Mutations in an antibody Fv modelled against an anti-anti-sigma factor

The target was an anti-anti-sigma factor from Nocardioidaceae, possibly a single domain of it: MRTPAHVLLHDEAVVTLTEADVAEGTAELRWQLRDLVLSGVRRIVVDVAAIDRLPSTTLAALLSAHRACRARGGGVRIRNPNRATLDLLRHTGLHRVFAVEPAPAATDR

Starting Fv, numbered sequentially along each chain: VH: EVKLEESGGGLVQPGGSMKLSCVASRFTIKFFFMNWVRQSPEKGLEWVAQIDPKDFDYATHYAESVKGRFTISRDDSKSSVYLQMNNLRAEDTGIYYCTGLSFENWGQGTLVTVSA VL: DIVMTQAAPSVPVTPGESVSISCRSSKSLRNEYGIEELYWFLQRPGQSPQLLIYRASNRASGVPDRFSGSGSGTAFTLRISRVEAEDVGVYYCMQKRSLPITFGAGTKLELK

Computed backbone of the complex, before any changes:
């Protein structure tokens, strides 16, 4: 069972990922994200504080949800990425797609 | 604003076939979940089918009453959703609407009459 | 399938009055995220359905604040304060909690 999301005011939800979520592959996450979008959520914050290495397949699932949310004026934001996740976002160019919270440190090697 | 326009309805014999179209203007439907809903005096509003966007593999879902007879499809390059209806029955008579993700936008509907 | 029941097929009203329209579901409409997947529509004569309330209590864009939704679980209410002539029509509830999506039979609001 994936970690429950919380719907906040103004059509926003927070999804907290666990290592178990990413270890199980992306099918359940994609279903959860689909359900959130269908329920009318337009902004999704994905908290990755507990994730050591975010798989690229997980990131692809987040991009699919992002596009569905963008169609309604919203999008996906990444919360609490570690250095490895920030590097992955940069190398894929997705740092220009997903907003990140908190803002990354000023300099990255 | 998204504007939806259904077309393709008309009179058809039982057992016949018909294809409905829904065109979105002023906006592309590429990332939208899309639905068909029909309305009749006997059954009121009845959800018929849903199709997911490409990012969700164009997955389709159908009401049990139409499963195997109806096929929902989309052509995102034409901002269009379709409903192929086969082996039509009298109970399929009604006004058919297309509508989007949260049911915020509805077209004007297209009338389908299945009568001998 | 989740059955949606609107017990009153019609409600007569005098302009300026307040009315409530009830909707019940055969199963809870609360999803695993705490969202009540209940929606209200108005269909005016000769028109397509118009979304009024999404997720039980949120007014859709452009809907006057005299419309409000409440309820949770299996029982929901649409309240219309200070009814106006343009509020005449049929009010439907809809659940999106599970497929198939299902609607109530409607409650017609009629002027006395």
């Amino acid at each position: 069972m994936r970690t429950p999301a919380h719907v906040l005011l103004h059509d926003e939800a927070v999804v907290t990922l666990t290592e178990a979520d990413v270890a199980e592959g992306t099918a359940e996450l994609r279903w959860q994200l689909r359900d959130l979008v269908l329920s009318g959520v337009r902004r999704i914050v994905v908290d990755v504080a507990a994730i050591d290495r975010l798989p690229s397949t997980t990131l692809a699932a987040l991009l699919s949800a992002h596009r569905a949310c963008r169609a309604r004026g919203g999008g996906v934001r990444i919360r609490n990425p570690n250095r490895a996740t920030l590097d992955l976002l940069r190398h894929t160019g997705l740092h220009r797609v997903f907003a990140v919270e908190p803002a990354p440190a000023a300099t990255d090697r | 604003e998204v504007k939806l326009e259904e077309s393709g309805g008309g009179l058809v014999q039982p057992g016949g076939s018909m294809k409905l179209s829904c065109v979105a203007s002023r906006f592309t439907i590429k990332f939208f979940f899309m639905n068909w809903v029909r309305q009749s005096p006997e059954k009121g509003l009845e959800w018929v089918a849903q199709i997911d966007p490409k990012d969700f593999d164009y997955a389709t879902h159908y009401a049990e009453s139409v499963k195997g007879r109806f096929t929902i499809s989309r052509d995102d390059s034409k901002s269009s959703v379709y409903l192929q209806m086969n082996n039509l029955r009298a109970e399929d008579t009604g006004i058919y609407y297309c509508t989007g993700l949260s049911f915020e936008n509805w077209g004007q509907g297209t009338l389908v009459t299945v009568s001998a | 399938d989740i059955v949606m029941t609107q017990a009153a097929p019609s409600v007569p009203v005098t302009p300026g009055e307040s009315v409530s329209i009830s909707c019940r579901s055969s199963k809870s409409l609360r999803n695993e995220y705490g969202i009540e997947e209940l929606y209200w529509f108005l269909q005016r004569p000769g028109q397509s359905p118009q979304l009024l309330i999404y997720r039980a209590s949120n007014r859709a864009s452009g809907v006057p604040d005299r419309f409000s939704g409440s309820g949770s679980g299996t029982a929901f209410t649409l309240r219309i304060s200070r009814v106006e002539a343009e509020d005449v029509g049929v009010y439907y509830c809809m659940q999106k909690r599970s497929l198939p999506i299902t609607f109530g039979a409607g409650t017609k609001l009629e002027l006395k």

All structures and effects described here came from computation, so they are predictions that have not been checked by measurement.

Mutant 1. VH D52G was predicted to be very harmful relative to the starting design. Asp52, in CDR-H2, had formed a salt bridge with target Arg34, a helix residue that also made hydrogen bonds to VH Gln50 and His61. With glycine in its place, the complex could not be modelled reliably. The likely cause was the loss of the negative charge in this polar cluster, although glycine may also have loosened the loop. The starting design remained the running best.

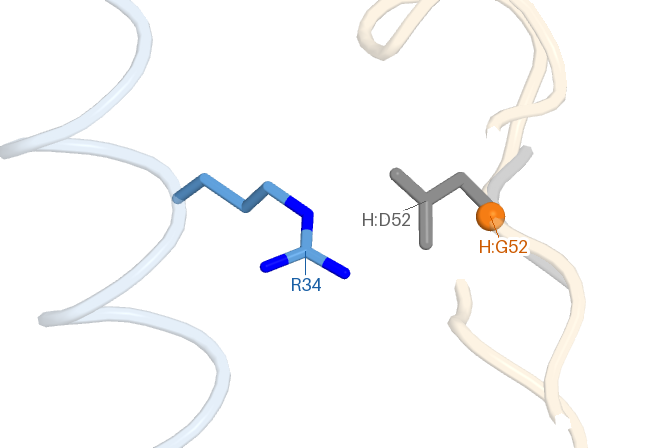
VH D52G overlaid on the earlier design's pose beside target Arg34, with the old side chain in gray, the new one in orange and the target in blue. These views use one predicted model apiece and draw its polar contacts as dashes; some don't hold up in repeat predictions, and the text doesn't count them.

Mutant 2. VH F31W was expected to reduce affinity. Phe31, in CDR-H1, had rested against target Arg67, whose long side chain offers a surface for an aromatic ring. Tryptophan kept the aromatic character but gave no dependable placement of the Fv, perhaps because its larger ring system fitted poorly against the helix. Phe31 was retained.

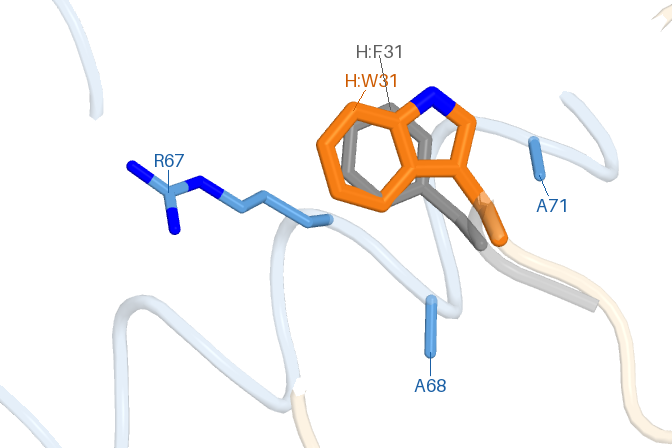
VH F31W with target Arg67, Ala68 and Ala71.

Mutant 3. VL I101Y was favored by the calculation. Ile101, in CDR-L3, had made no consistent contact with the target, whereas tyrosine just reached target Leu38. The longer side chain may have helped cover this hydrophobic residue or supported neighboring loops, but so light a touch did not fully explain the gain. This mutant became the running best.

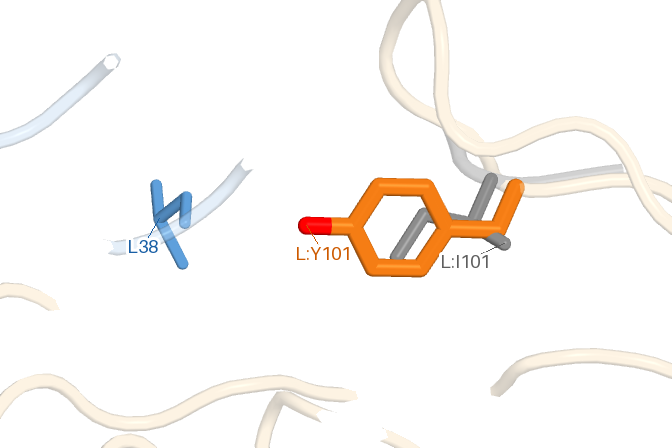
VL I101Y next to target Leu38.

Mutant 4. With VL N31I, predicted binding was greatly reduced. Asn31, in CDR-L1, had only grazed target Ser39, yet the isoleucine mutant had no well-defined binding mode. That marginal contact hardly accounted for the size of the effect. Asparagine side chains often brace loops through hydrogen bonds, which a branched hydrocarbon cannot do, so the shape of CDR-L1 may have suffered. The mutation was discarded.

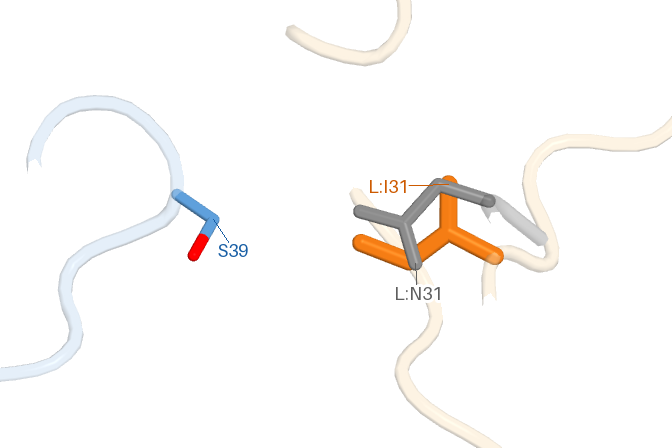
VL N31I near target Ser39, overlaid on the earlier design's pose.

Mutant 5. VL Y33F was predicted to be harmless, with no clear benefit. Tyr33, in CDR-L1, had lain against target Ala5, Gln32, Asp35 and Leu36 and made a hydrogen bond to Asp35. Phenylalanine lost that bond but covered the same residues. This suggested that the ring did the useful work and that the hydroxyl was dispensable. The running best kept Tyr33.

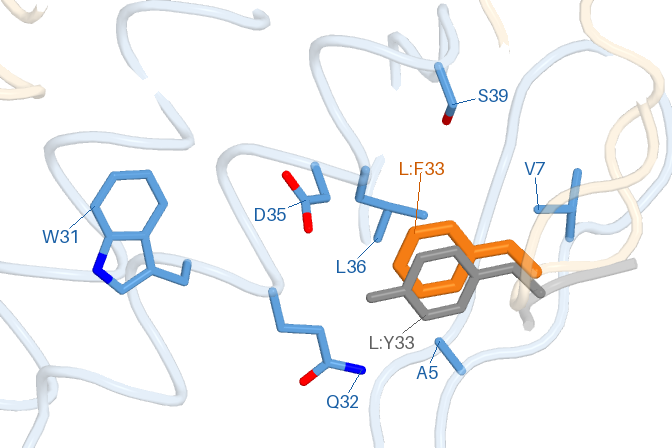
VL Y33F among target Ala5, Val7, Gln32, Asp35 and Leu36.

Mutant 6. The combination VH F56Y/VH L101E/VL Y33F was strongly disfavored by the calculation, and the Fv could not be positioned with any certainty. Beforehand, Phe56 in CDR-H2 had leaned on target Arg34, and Leu101 in CDR-H3 had contacted target Val37, Leu38 and Arg72. The VH mutations added a hydroxyl and a charge at these largely nonpolar contacts. Since VL Y33F had been neutral alone, suspicion fell on the VH pair, but this mutant could not separate their effects. None of the mutations was carried forward.

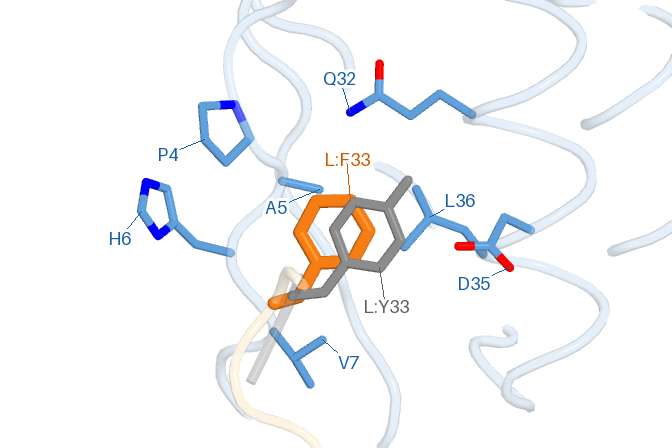
VL Y33F overlaid on the earlier design's pose, near target Ala5, Gln32, Asp35 and Leu36.

Mutant 7. VL R55N was predicted to stabilize the complex. Arg55, in CDR-L2, had lain against target Asp11, forming a salt bridge with it and a hydrogen bond to the backbone of target Gly40. The shorter, neutral asparagine gave these up and bonded to the backbone of target Ser39 instead. The salt bridge was evidently not required, as is common for solvent-exposed ion pairs, though the contacts did not show why the exchange was a net gain. Asn55 joined VL Tyr101 in the running best.

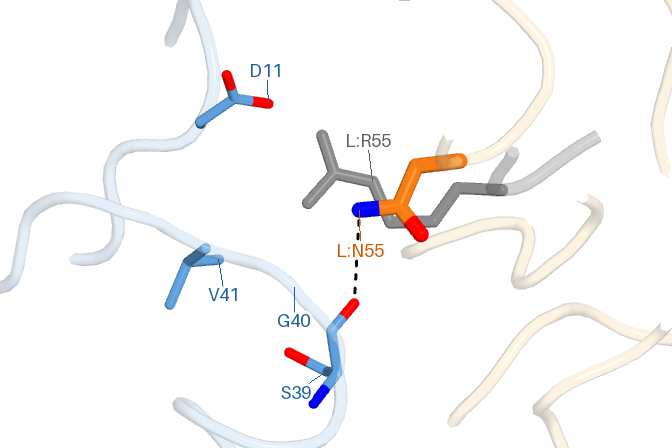
VL R55N with target Asp11, Ser39, Gly40 and Val41.

Mutant 8. VL Y39K was expected to reduce affinity sharply. Tyr39, in CDR-L1, had brushed target Ser39 and Gly40, and lysine made similarly faint contact with Leu38 and Ser39. The larger changes lay elsewhere: VH Leu101 left target Val37, and VL Glu37 left target Ser39. In return, VH His61 gained a hydrogen bond to target Arg34, VL Tyr54 met target Gly40, and VL Glu32 moved away from the like-charged target Asp35, but these did not compensate. The tyrosine ring probably supported the surrounding loops in a way that a flexible, charged chain could not. Tyr39 stayed.

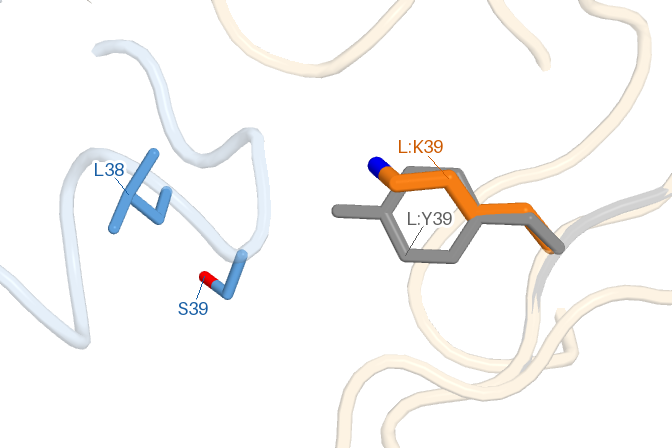
VL Y39K beside target Leu38 and Ser39, with the old binder overlaid on the new pose.

Mutant 9. VH L101F was predicted to destabilize the complex considerably. In the running best, Leu101 had sat against target Val37 and Leu38. Phenylalanine kept Val37 and reached Arg72, but lost Leu38. A bulky, rigid ring may have been hard to accommodate at this point in CDR-H3, and a larger hydrophobic surface brought no advantage. The running best was unchanged.

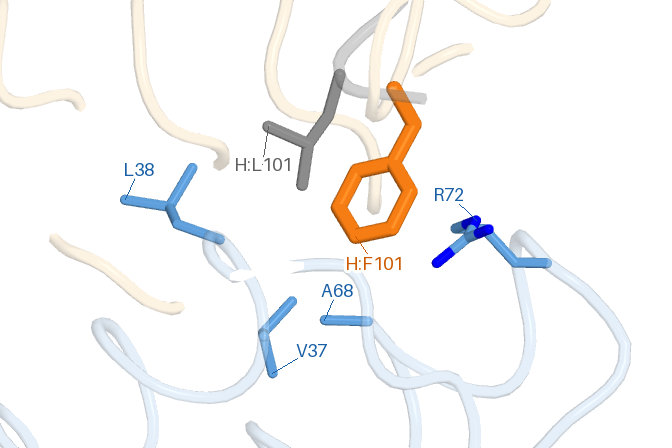
VH L101F with target Val37, Leu38, Ala68 and Arg72.

Mutant 10. For VL N31S/Y54N/K96L, predicted binding was much reduced, and no trustworthy complex emerged. Asn31 had been in slight contact with target Ser39. The framework residue Tyr54 had made a hydrogen bond to target Asp11 and lain against both Asp11 and Arg42, while Lys96 in CDR-L3 had bonded to the backbone of target Leu38. Asparagine lacks the reach and flat surface of tyrosine, and a leucine side chain cannot donate a hydrogen bond. Either loss could have mattered, as could the change at position 31, and the set was dropped without showing which.

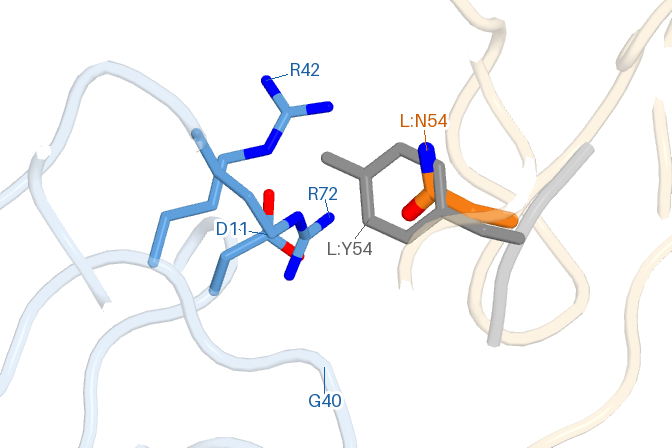
VL Y54N overlaid on the earlier design's pose, with target Asp11, Gly40, Arg42 and Arg72.

Mutant 11. VH F56L was predicted to be highly harmful. Phe56 had spanned target Arg34 and Ser64, which lie on different helical segments. Leucine was still hydrophobic, but the model no longer settled on a credible arrangement. The site probably needed the size and flat face of the ring, which can lie along an arginine side chain. Phe56 was kept.

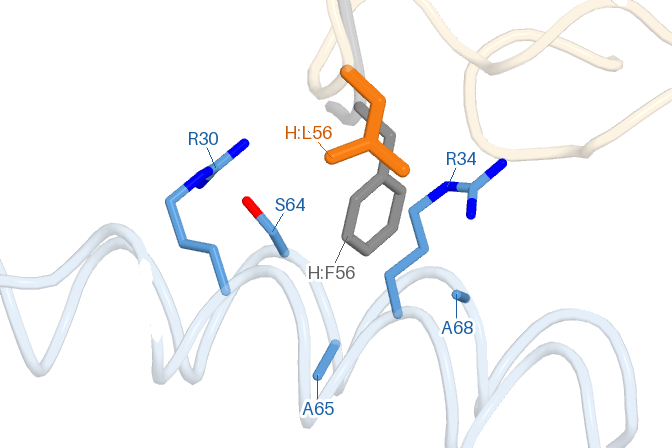
VH F56L overlaid on the earlier design's pose, near target Arg30, Arg34, Ser64 and Ala68.

Mutant 12. VH L101E was expected to enhance affinity. Glutamate traded leucine's contacts with target Val37 and Leu38 for a salt bridge with target Arg72, and the Fv shifted on the target. VH Phe31 moved from target Arg67 to Ala71 and made a backbone hydrogen bond with Arg72, which VH Phe32 now also touched. Meanwhile, VH Phe33 lost target Val37 and VH Phe56 lost target Ser64. Pairing with the arginine's charge appeared to be worth more than the hydrophobic contacts given up. The same mutation had been part of mutant 6, so that result may have reflected VH F56Y, the combination or the earlier background. Glu101 entered the running best.

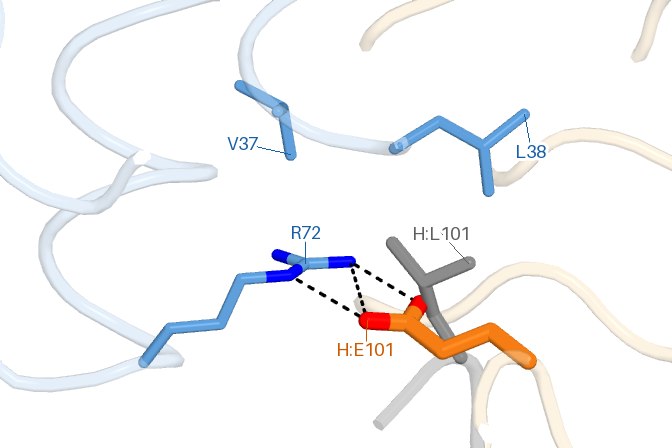
VH L101E with target Val37, Leu38 and Arg72.

Mutant 13. VH E104G/VL N58Q/VL A60I was heavily disfavored by the calculation. Glu104, in CDR-H3, had only skimmed target Pro4, and glycine made no lasting contact. The two CDR-L2 positions stayed clear of the target both before and after. Even so, the Fv moved, and VH Phe56 lost its contacts with target Leu33 and Val37, while VL Lys96 no longer lay against target Leu38. The damage was presumably indirect, through loop shape or the pairing of VH and VL, and could not be assigned to one mutation. All three were left behind.

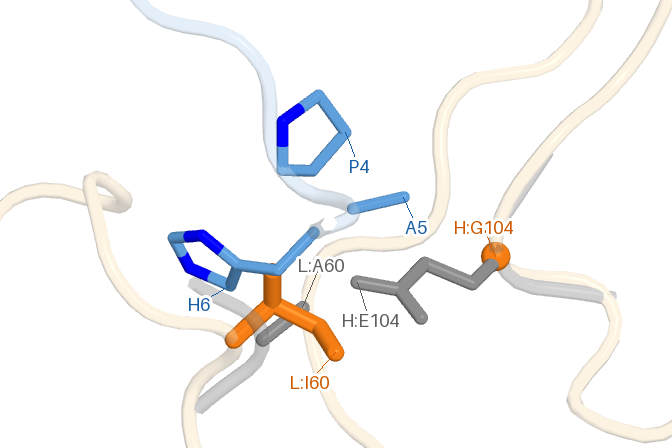
VH E104G and VL A60I with target Pro4, Ala5 and His6, the old binder overlaid on the new pose.

Mutant 14. With VH T28D/VL Y33F/VL N55R, predicted binding was improved. Position 28, in CDR-H1, did not engage the target as either residue. VL Tyr33 had by now been resting only on target Leu36, whereas phenylalanine also reached Ala5, Val7 and Asp35. VL Asn55 had been left grazing target Leu8, and the restored arginine lay against target Ser39 and bonded to the backbone of Leu38 and Ser39. In addition, VH Asp55 gained close contact with target Arg67, and VL Asn31 gained a hydrogen bond to target Ser39. The shift seen in mutant 12 may have given VL Arg55 better partners than it had before mutant 7, but no single mutation could be credited. All three were carried into the running best.

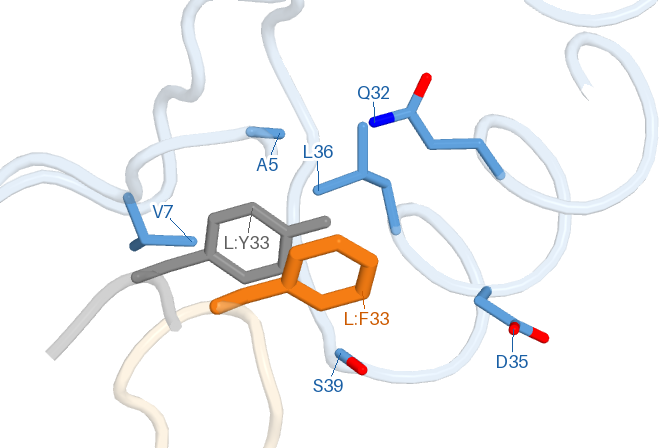
VL Y33F with target Ala5, Val7, Asp35 and Leu36.

Mutant 15. VH F31L/VH D55Q/VL Y101R was predicted to destabilize the complex severely, leaving the position of the Fv uncertain. Phe31 had contacted target Ala71 and made a backbone hydrogen bond with Arg72. Asp55, in CDR-H2, had sat against target Ser64 and Arg67 and formed a salt bridge with the latter, and Tyr101 had lightly touched target Leu38. Together the mutations removed two rings and an acid and added a positive charge opposite an arginine-rich surface. Any of these could have contributed, and none was adopted.

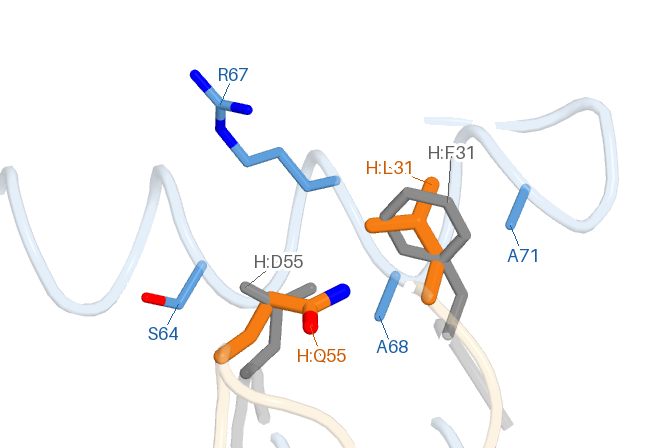
VH D55Q and VH F31L with target Ser64, Arg67, Ala68 and Ala71.

The best design overall was mutant 14, which was confidently modelled and expected to bind far better than the start. It carried VH T28D/L101E and VL Y33F/I101Y, with VL position 55 back at its original arginine.

Final sequence: VH: EVKLEESGGGLVQPGGSMKLSCVASRFDIKFFFMNWVRQSPEKGLEWVAQIDPKDFDYATHYAESVKGRFTISRDDSKSSVYLQMNNLRAEDTGIYYCTGESFENWGQGTLVTVSA VL: DIVMTQAAPSVPVTPGESVSISCRSSKSLRNEFGIEELYWFLQRPGQSPQLLIYRASNRASGVPDRFSGSGSGTAFTLRISRVEAEDVGVYYCMQKRSLPYTFGAGTKLELK

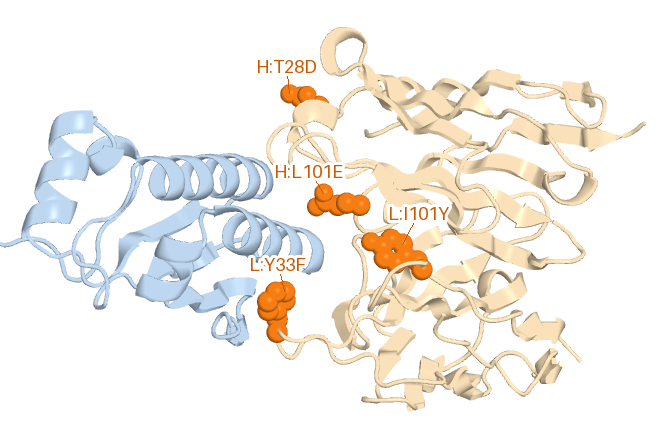
The whole final complex, with the target in pale blue, the Fv in pale orange and the side chains that differ from the start as orange spheres.

Against this target, the predictions favored acidic VH side chains facing the helical arginines: Asp52 for target Arg34, supported by VH Gln50 and His61, Glu101 for target Arg72, and Asp55 for target Arg67. The first two were tested by single mutations, while the case for Asp55 rested on its contacts and a combined mutant. Phenylalanines supplied much of the nearby packing, with VH Phe56 on target Leu33, Arg34, Val37 and Ala68, VH Phe33 on target Arg34 and Leu38, and VH Phe31 and Phe32 around target Ala71.

On the VL side, the predictions favored an aromatic ring at position 33 over target Leu36 and its neighbors, with no need for a hydroxyl, and tyrosine at position 101 near target Leu38. Polar side chains at VL Asn31, Glu37, Arg55 and Lys96 made hydrogen bonds around target Leu38 and Ser39, although the preference between arginine and asparagine at position 55 seemed to depend on the rest of the design. VL Glu32 remained close to the like-charged target Asp35 and was never mutated.

The calculations argued against removing the acid at VH 52, substituting leucine at VH 56, or placing larger aromatic side chains at VH 31 or VH 101. They also disfavored isoleucine at VL 31 and lysine at VL 39, where the original residues had made little contact with the target but appeared to help hold the binding surface in shape.